A tyrosine on one strand of the target, a CarD-like transcriptional regulator from Bacillota, offers a partner both a backbone to pair with and a ring to lean against. Here that partner is a 74-residue minibinder. All structures are modeled, and every effect on binding is a prediction drawn from them, not a measurement.

Target: MFSVGDNIIYGNHGICKIEGIQDMTIDSNTRPYYVLKPVFENSSTIYFPVGNETAEQKVRRILSLEEIYSLIREMPDEDTIWIENENERKESYKNILTGSDRSALVKLIKTLYLRDQDLKKTGKKLHVSDEKFLKDAEKTLYDEFVFVLDIKREEVIPFITEQIEINTKKQEEGDGIV

Starting binder: MKIVVKDIKSDLDGEVVILNKEFEVKDGNIYIIVTGAIVIDKDGKVYEDDIEVKLTVDKDTGDFTLTPIRKVKQ

The predicted pose of the binder on its target:
């Protein structure tokens, strides 16, 4: 059960605000629907039925501030995962983009970013589908950072970089004292 | 599937559009014209226009999305 005024992540629509509950009549059956407005887009309205388990499974909780900082702290140590088989890769990325595992999302971004850098050394580019996955993953993760941290989109990468540097210095100072 | 929309407030390029439409969703029918929508422009002026609306329906969940696309020129 979700409350009016709450912010949620709904499917591939991103961060939405629950604006209200409205009865909708479909095939002469009137039932309540949640009314959602995407926070970063103002032209669309999403309606999903109250009490529908399949629709409610598309809802994800927004990370806390502490969870954002924890995710950033772990970013330098995240592994990369290149999947050679194109069909397996597409399926894996689709599942990551619709799931709740933000560490997997970071891993996807790192993997594609580094591969793109390697390809550029020989004048090549990411496959079109992989470039789209990278852009979608970056939008998904960074929109959540923008929302939770209350910063501008262009400030996200500098913020992450600064936090990683702070964490690195703390680690080095700790090691030096012991 | 027959959907009744009453007094749905939406946004089109910074203008408020209020949609009132009864329409039938069939296979492949994603774009519809909502006639007689109420438009409140940025200056607060109220008038009627016909609005092309994109409808996306998820048959598994029953959710749907309404997105005003443009004013339809007469």
């Amino acid at each position: 059960m979700f409350s009016v005024g709450d912010n949620i992540i709904y499917g591939n629509h991103g961060i939405c605000k629950i604006e209200g509950i409205q009865d909708m009549t479909i095939d002469s059956n009137t039932r309540p629907y949640y009314v959602l407005k995407p926070v970063f887009e103002n032209s669309s309205t999403i309606y999903f039925p109250v009490g529908n388990e399949t629709a409610e499974q598309k809802v994800r909780r927004i990370l806390s501030l502490e969870e954002i900082y924890s995710l950033i702290r772990e970013m330098p140590d995240e592994d990369t995962i290149w999947i050679e088989n194109e069909n397996e890769r597409k399926e894996s990325y689709k599942n990551i983009l619709t799931g709740s595992d933000r560490s997997a999302l970071v891993k996807l971004i790192k993997t594609l970013y580094l591969r793109d850098q390697d390809l550029k050394k020989t004048g090549k580019k990411l496959h079109v589908s992989d470039e789209k996955f990278l852009k979608d993953a970056e939008k998904t993760l960074y929109d959540e950072f923008v929302f939770v941290l209350d910063i501008k989109r262009e400030e996200v990468i500098p913020f992450i970089t600064e936090q990683i540097e702070i964490n690195t210095k703390k680690q080095e100072e700790g090691d030096g004292i012991v | 599937m027959k959907i009744v929309v009453k007094d749905i407030k939406s946004d089109l390029d910074g203008e408020v559009v209020i949609l009132n439409k009864e329409f039938e969703v069939k296979d492949g029918n994603i774009y519809i014209i909502v006639t007689g929508a109420i438009v409140i422009d940025k200056d607060g002026k109220v008038y009627e226009d016909d609005i092309e609306v994109k409808l996306t329906v998820d048959k598994d969940t029953g959710d749907f999305t309404l997105t005003p696309i443009r004013k339809v020129k007469q």

The tyrosine is Y47. Binder strand 7 pairs with the backbone of target T45 and Y47, while strand 1 pairs with target T25 and D27. Each trial makes one mutation in the parent, the best design so far.

## Trial 1: I8H

Next to the parent, the I8H variant is predicted to bind worse. I8, on strand 1, rests against target Y47, whereas the variant cannot be placed reliably. The more polar imidazole is probably a poorer neighbor for that ring.

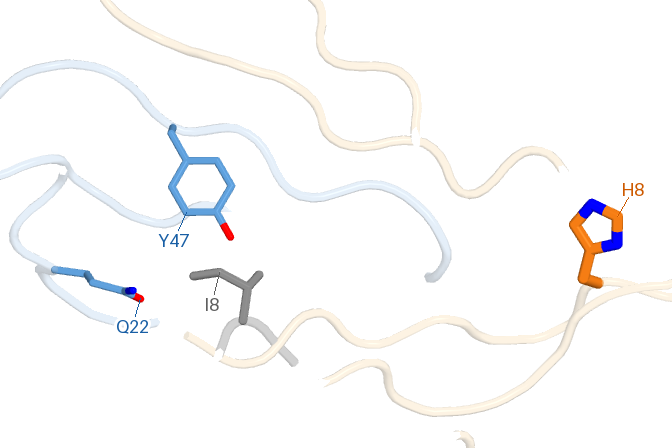
I8H laid onto the parent's pose near target Q22 and Y47, with the old side chain gray, the new one orange and target residues blue. These views use one predicted model apiece and draw its polar contacts as dashes; the text counts only contacts that most of the models share.

## Trial 2: V57E

When V57E is applied, binding should weaken. V57, on strand 6, has no lasting target contact, yet the variant's placement becomes uncertain. Contacts do not explain this; a charge here may disturb the binder's fold.

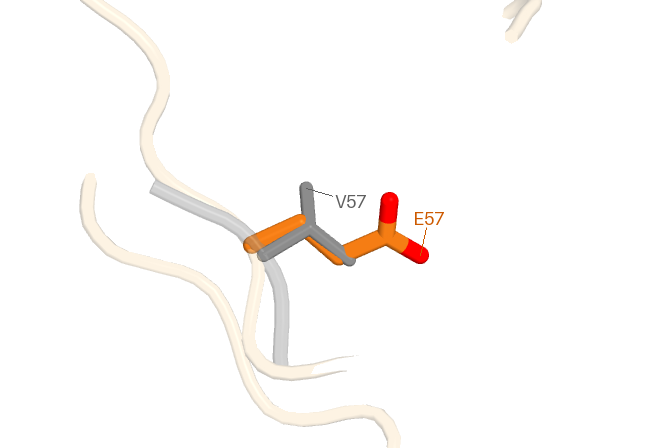
V57E, with no target residue close enough to draw.

## Trial 3: T56I

With T56I, predicted binding improves. Neither side chain at this strand 6 position steadily touches the target, so the gain may be indirect, perhaps through better packing of the binder's sheet. T56I is carried forward.

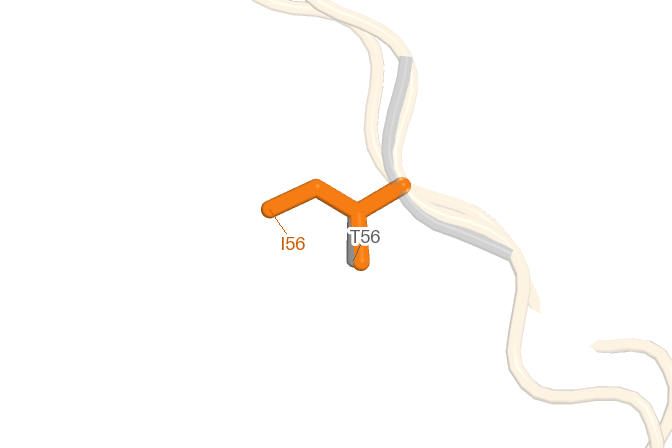
T56I, with no target residue within drawing range.

## Trial 4: F64M

For F64M, computed affinity falls far below the parent's. On strand 7, F64 nestles among target M24, Y33 and Y47 and forms a backbone hydrogen bond with Y47. Methionine yields no dependable pose, suggesting that a flexible hydrophobic chain cannot replace the flat ring.

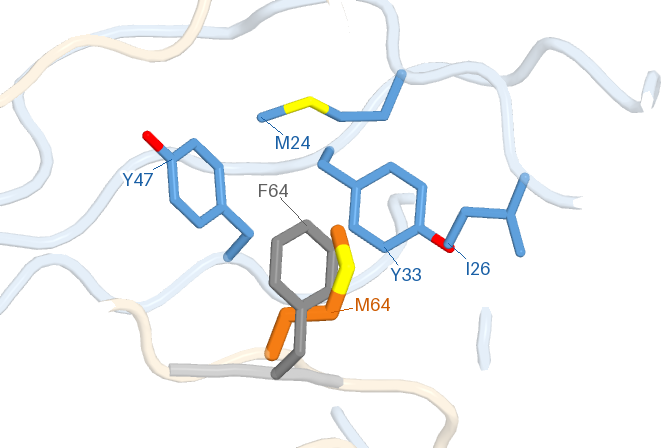
F64M among target M24, I26, Y33 and Y47.

## Trial 5: F64Y

F64Y greatly weakens the modeled interaction. Tyrosine keeps the ring that meets target M24, Y33 and Y47, but the complex is no longer well defined. The added hydroxyl may be crowded, or buried without a partner.

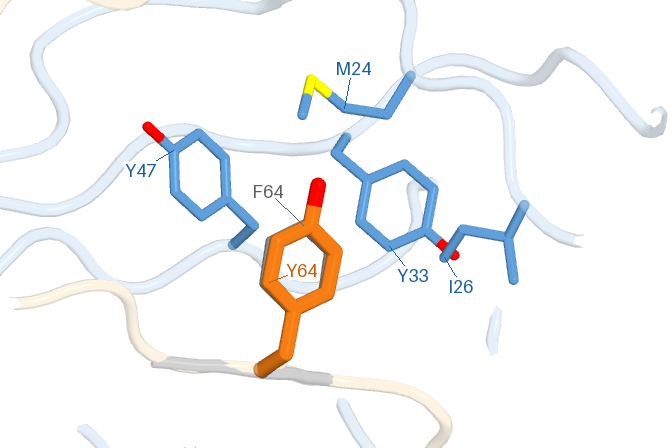
F64Y among target M24, I26, Y33 and Y47.

## Trial 6: G62F

The G62F variant is expected to bind far worse. In the parent, the backbone of G62 on strand 7 hydrogen-bonds to target Y33; the variant has no settled placement. Glycine may permit a backbone shape or close approach that phenylalanine prevents.

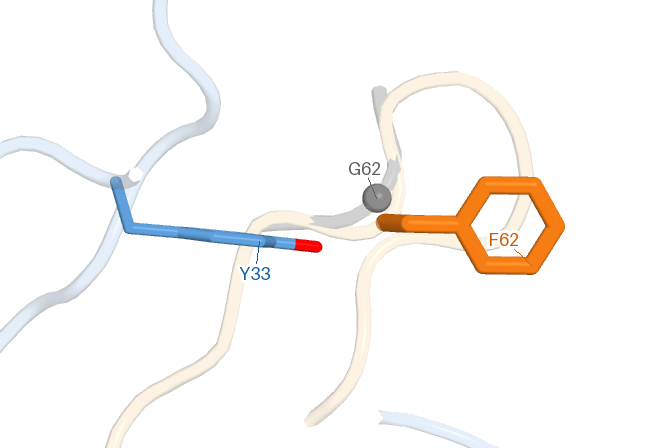
G62F beside target Y33.

## Trial 7: S10F

Compared with the parent, S10F is predicted to bind about equally well. S10, on strand 1, grazes target K37, and phenylalanine grazes K37 and T45. The ring apparently buries too little surface to matter, and serine stays.

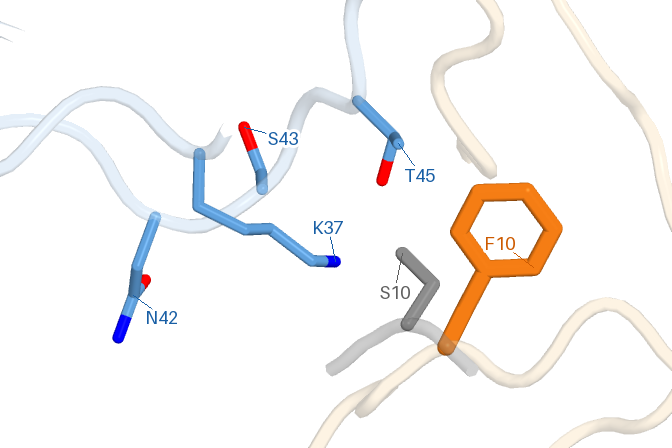
S10F near target K37, N42, S43 and T45.

## Trial 8: L66T

With L66T in place, binding should weaken sharply. L66, on strand 7, hydrogen-bonds backbone to backbone with target T45 and lies against Y47. Threonine gives no trustworthy pose, plausibly because it is too short and polar to cover the ring.

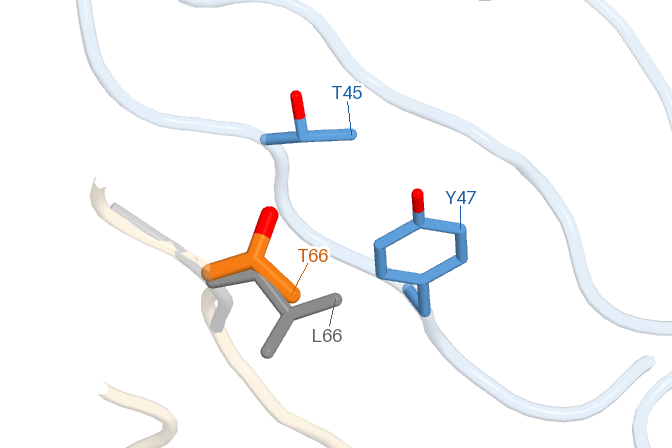
L66T beside target T45 and Y47.

## Trial 9: F64V

With F64V, predicted binding suffers badly. The phenylalanine's fit among target M24, Y33 and Y47 gives way to an uncertain complex. Valine probably cannot fill the space; together with methionine and tyrosine, it points to a site selective for shape as well as hydrophobicity.

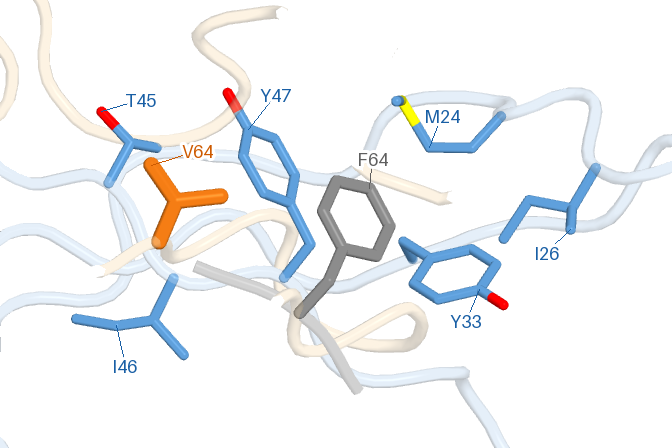
F64V laid onto the parent's pose, with target M24, I26, Y33, T45, I46 and Y47.

## Trial 10: L66G

For L66G, computed affinity drops steeply relative to the parent. Glycine could in principle keep the backbone bond to target T45, but has no side chain to offer Y47, and no reliable pose emerges. As with threonine, lost hydrophobic packing is a likely cause.

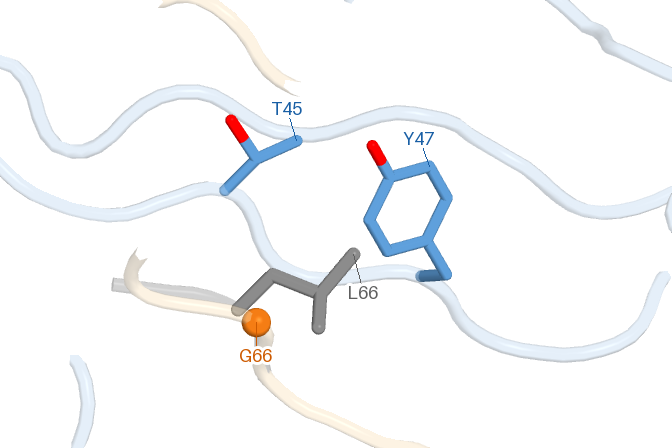
L66G beside target T45 and Y47.

## Trial 11: I3T

The predicted effect of I3T is a much weaker interaction. In the parent, I3 on strand 1 leans on target I26; with threonine, the binder's position is unresolved. A hydroxyl presumably suits this nonpolar contact, or the binder's own packing, poorly.

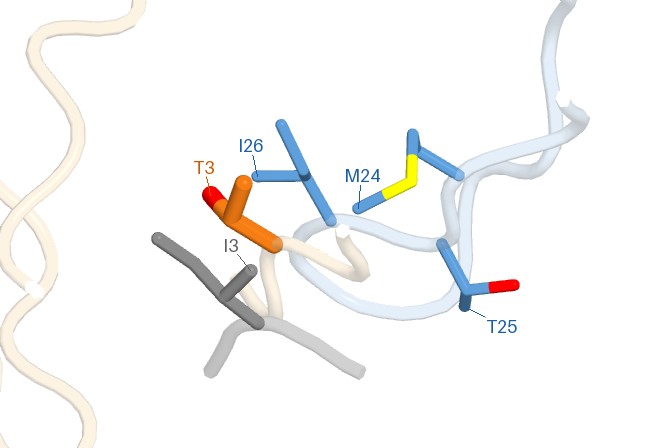
I3T laid onto the parent's pose, with target M24, T25 and I26.

## Trial 12: P68E

The P68E variant binds far worse in the model. P68, on strand 7, only brushes target S43, which hardly explains why the variant lacks a credible pose. Proline's rigidity may hold this stretch in shape.

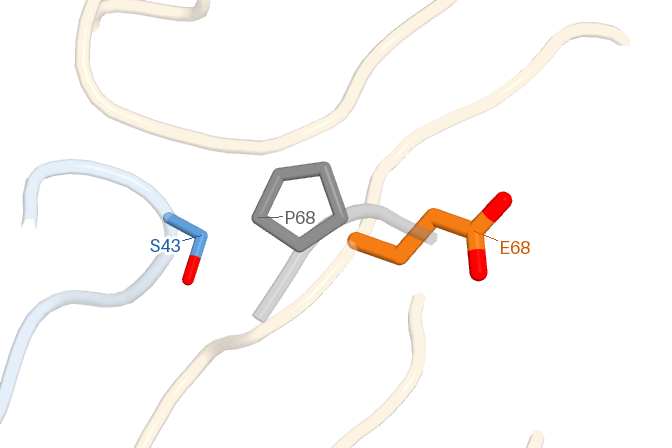
P68E near target S43.

## Trial 13: T67I

Next to the parent, T67I is predicted to bind much worse. T67, on strand 7, sits against target S43 and S44 and hydrogen-bonds to S44. Isoleucine merely skims S44, and binder V4 also loses its backbone bond and packing with target T25. The hydroxyl seems to help seat the binder against this polar loop.

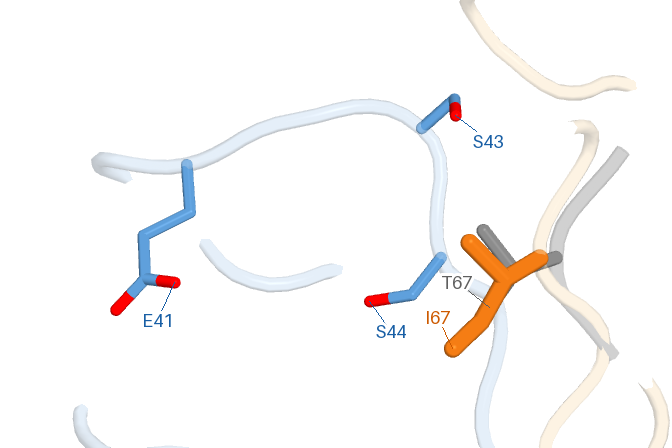
T67I near target E41, S43 and S44.

## Trial 14: S10L

When S10L is applied, binding should strengthen. Serine's glancing contact with target K37 is exchanged for light contacts with T45 and Y47. Leucine reaches the tyrosine, as phenylalanine here does not, and may extend the hydrophobic patch, though such faint contacts make this tentative. S10L joins T56I in the parent.

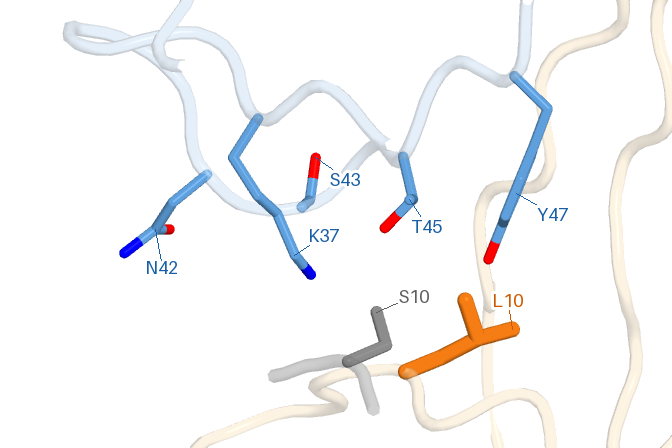
S10L near target K37, N42, S43, T45 and Y47.

## Trial 15: D11P

With D11P, modeled binding suffers severely. D11, on strand 1, lightly touches target K37, N42 and S43, while the variant cannot be positioned with confidence. Proline lacks an amide hydrogen and may distort the strand.

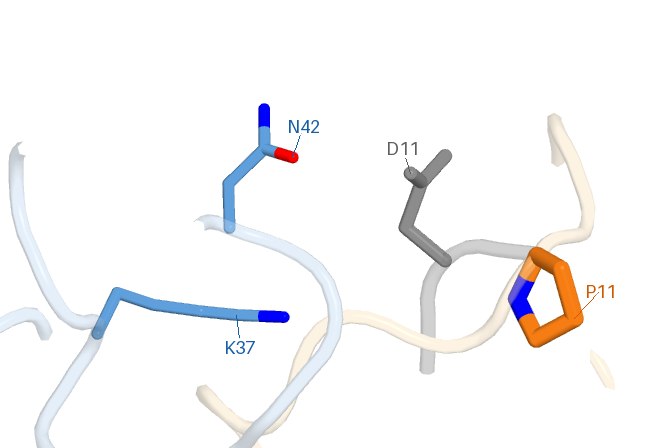
D11P laid onto the parent's pose, with target K37 and N42.

## Trial 16: V5L

For V5L, computed affinity rises above the parent's. On strand 1, both side chains just brush target M24. Meanwhile binder I3 loses its packing with target I26, and binder G62 its hydrogen bond to target Y33. The contacts do not explain the gain; leucine may improve the binder's internal packing. V5L is kept.

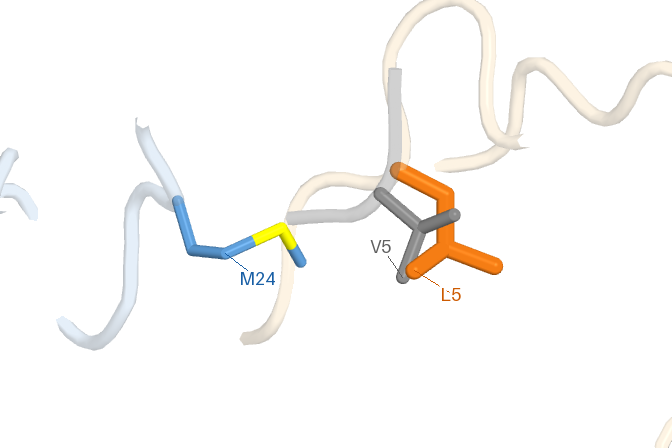
V5L beside target M24.

## What the target asks of a binder

The best design combines V5L, S10L and T56I. It is predicted to bind far better than the start, through a confidently modeled interface.

Final binder: MKIVLKDIKLDLDGEVVILNKEFEVKDGNIYIIVTGAIVIDKDGKVYEDDIEVKLIVDKDTGDFTLTPIRKVKQ

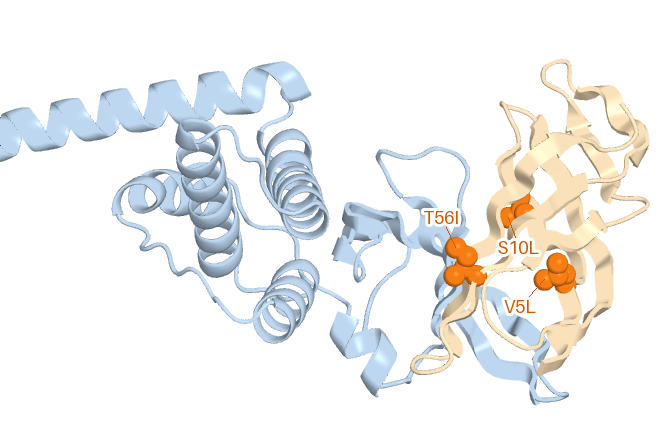
The final complex, with the target pale blue, the binder pale orange and the side chains changed by V5L, S10L and T56I as orange spheres.

The predictions favor backbone pairing through binder strands 1 and 7, with nonpolar side chains gathered around target Y47. On the binder, that means phenylalanine at 64, leucine at 66 and isoleucine at 8, with threonine at 67 to hydrogen-bond to target S44. Binder D58 and D63 form salt bridges with target K58, and D63 hydrogen-bonds to target Y10, although no trial tests these bonds.

The predicted gains come from aliphatic side chains at binder positions 5, 10 and 56, which touch the target lightly or not at all. The models disfavor reshaping F64, shortening L66, making I3 or I8 polar, and removing the hydroxyl of T67. They also argue against bulk at G62, proline at D11 and glutamate at V57 or P68: a residue with little target contact is not necessarily free to change.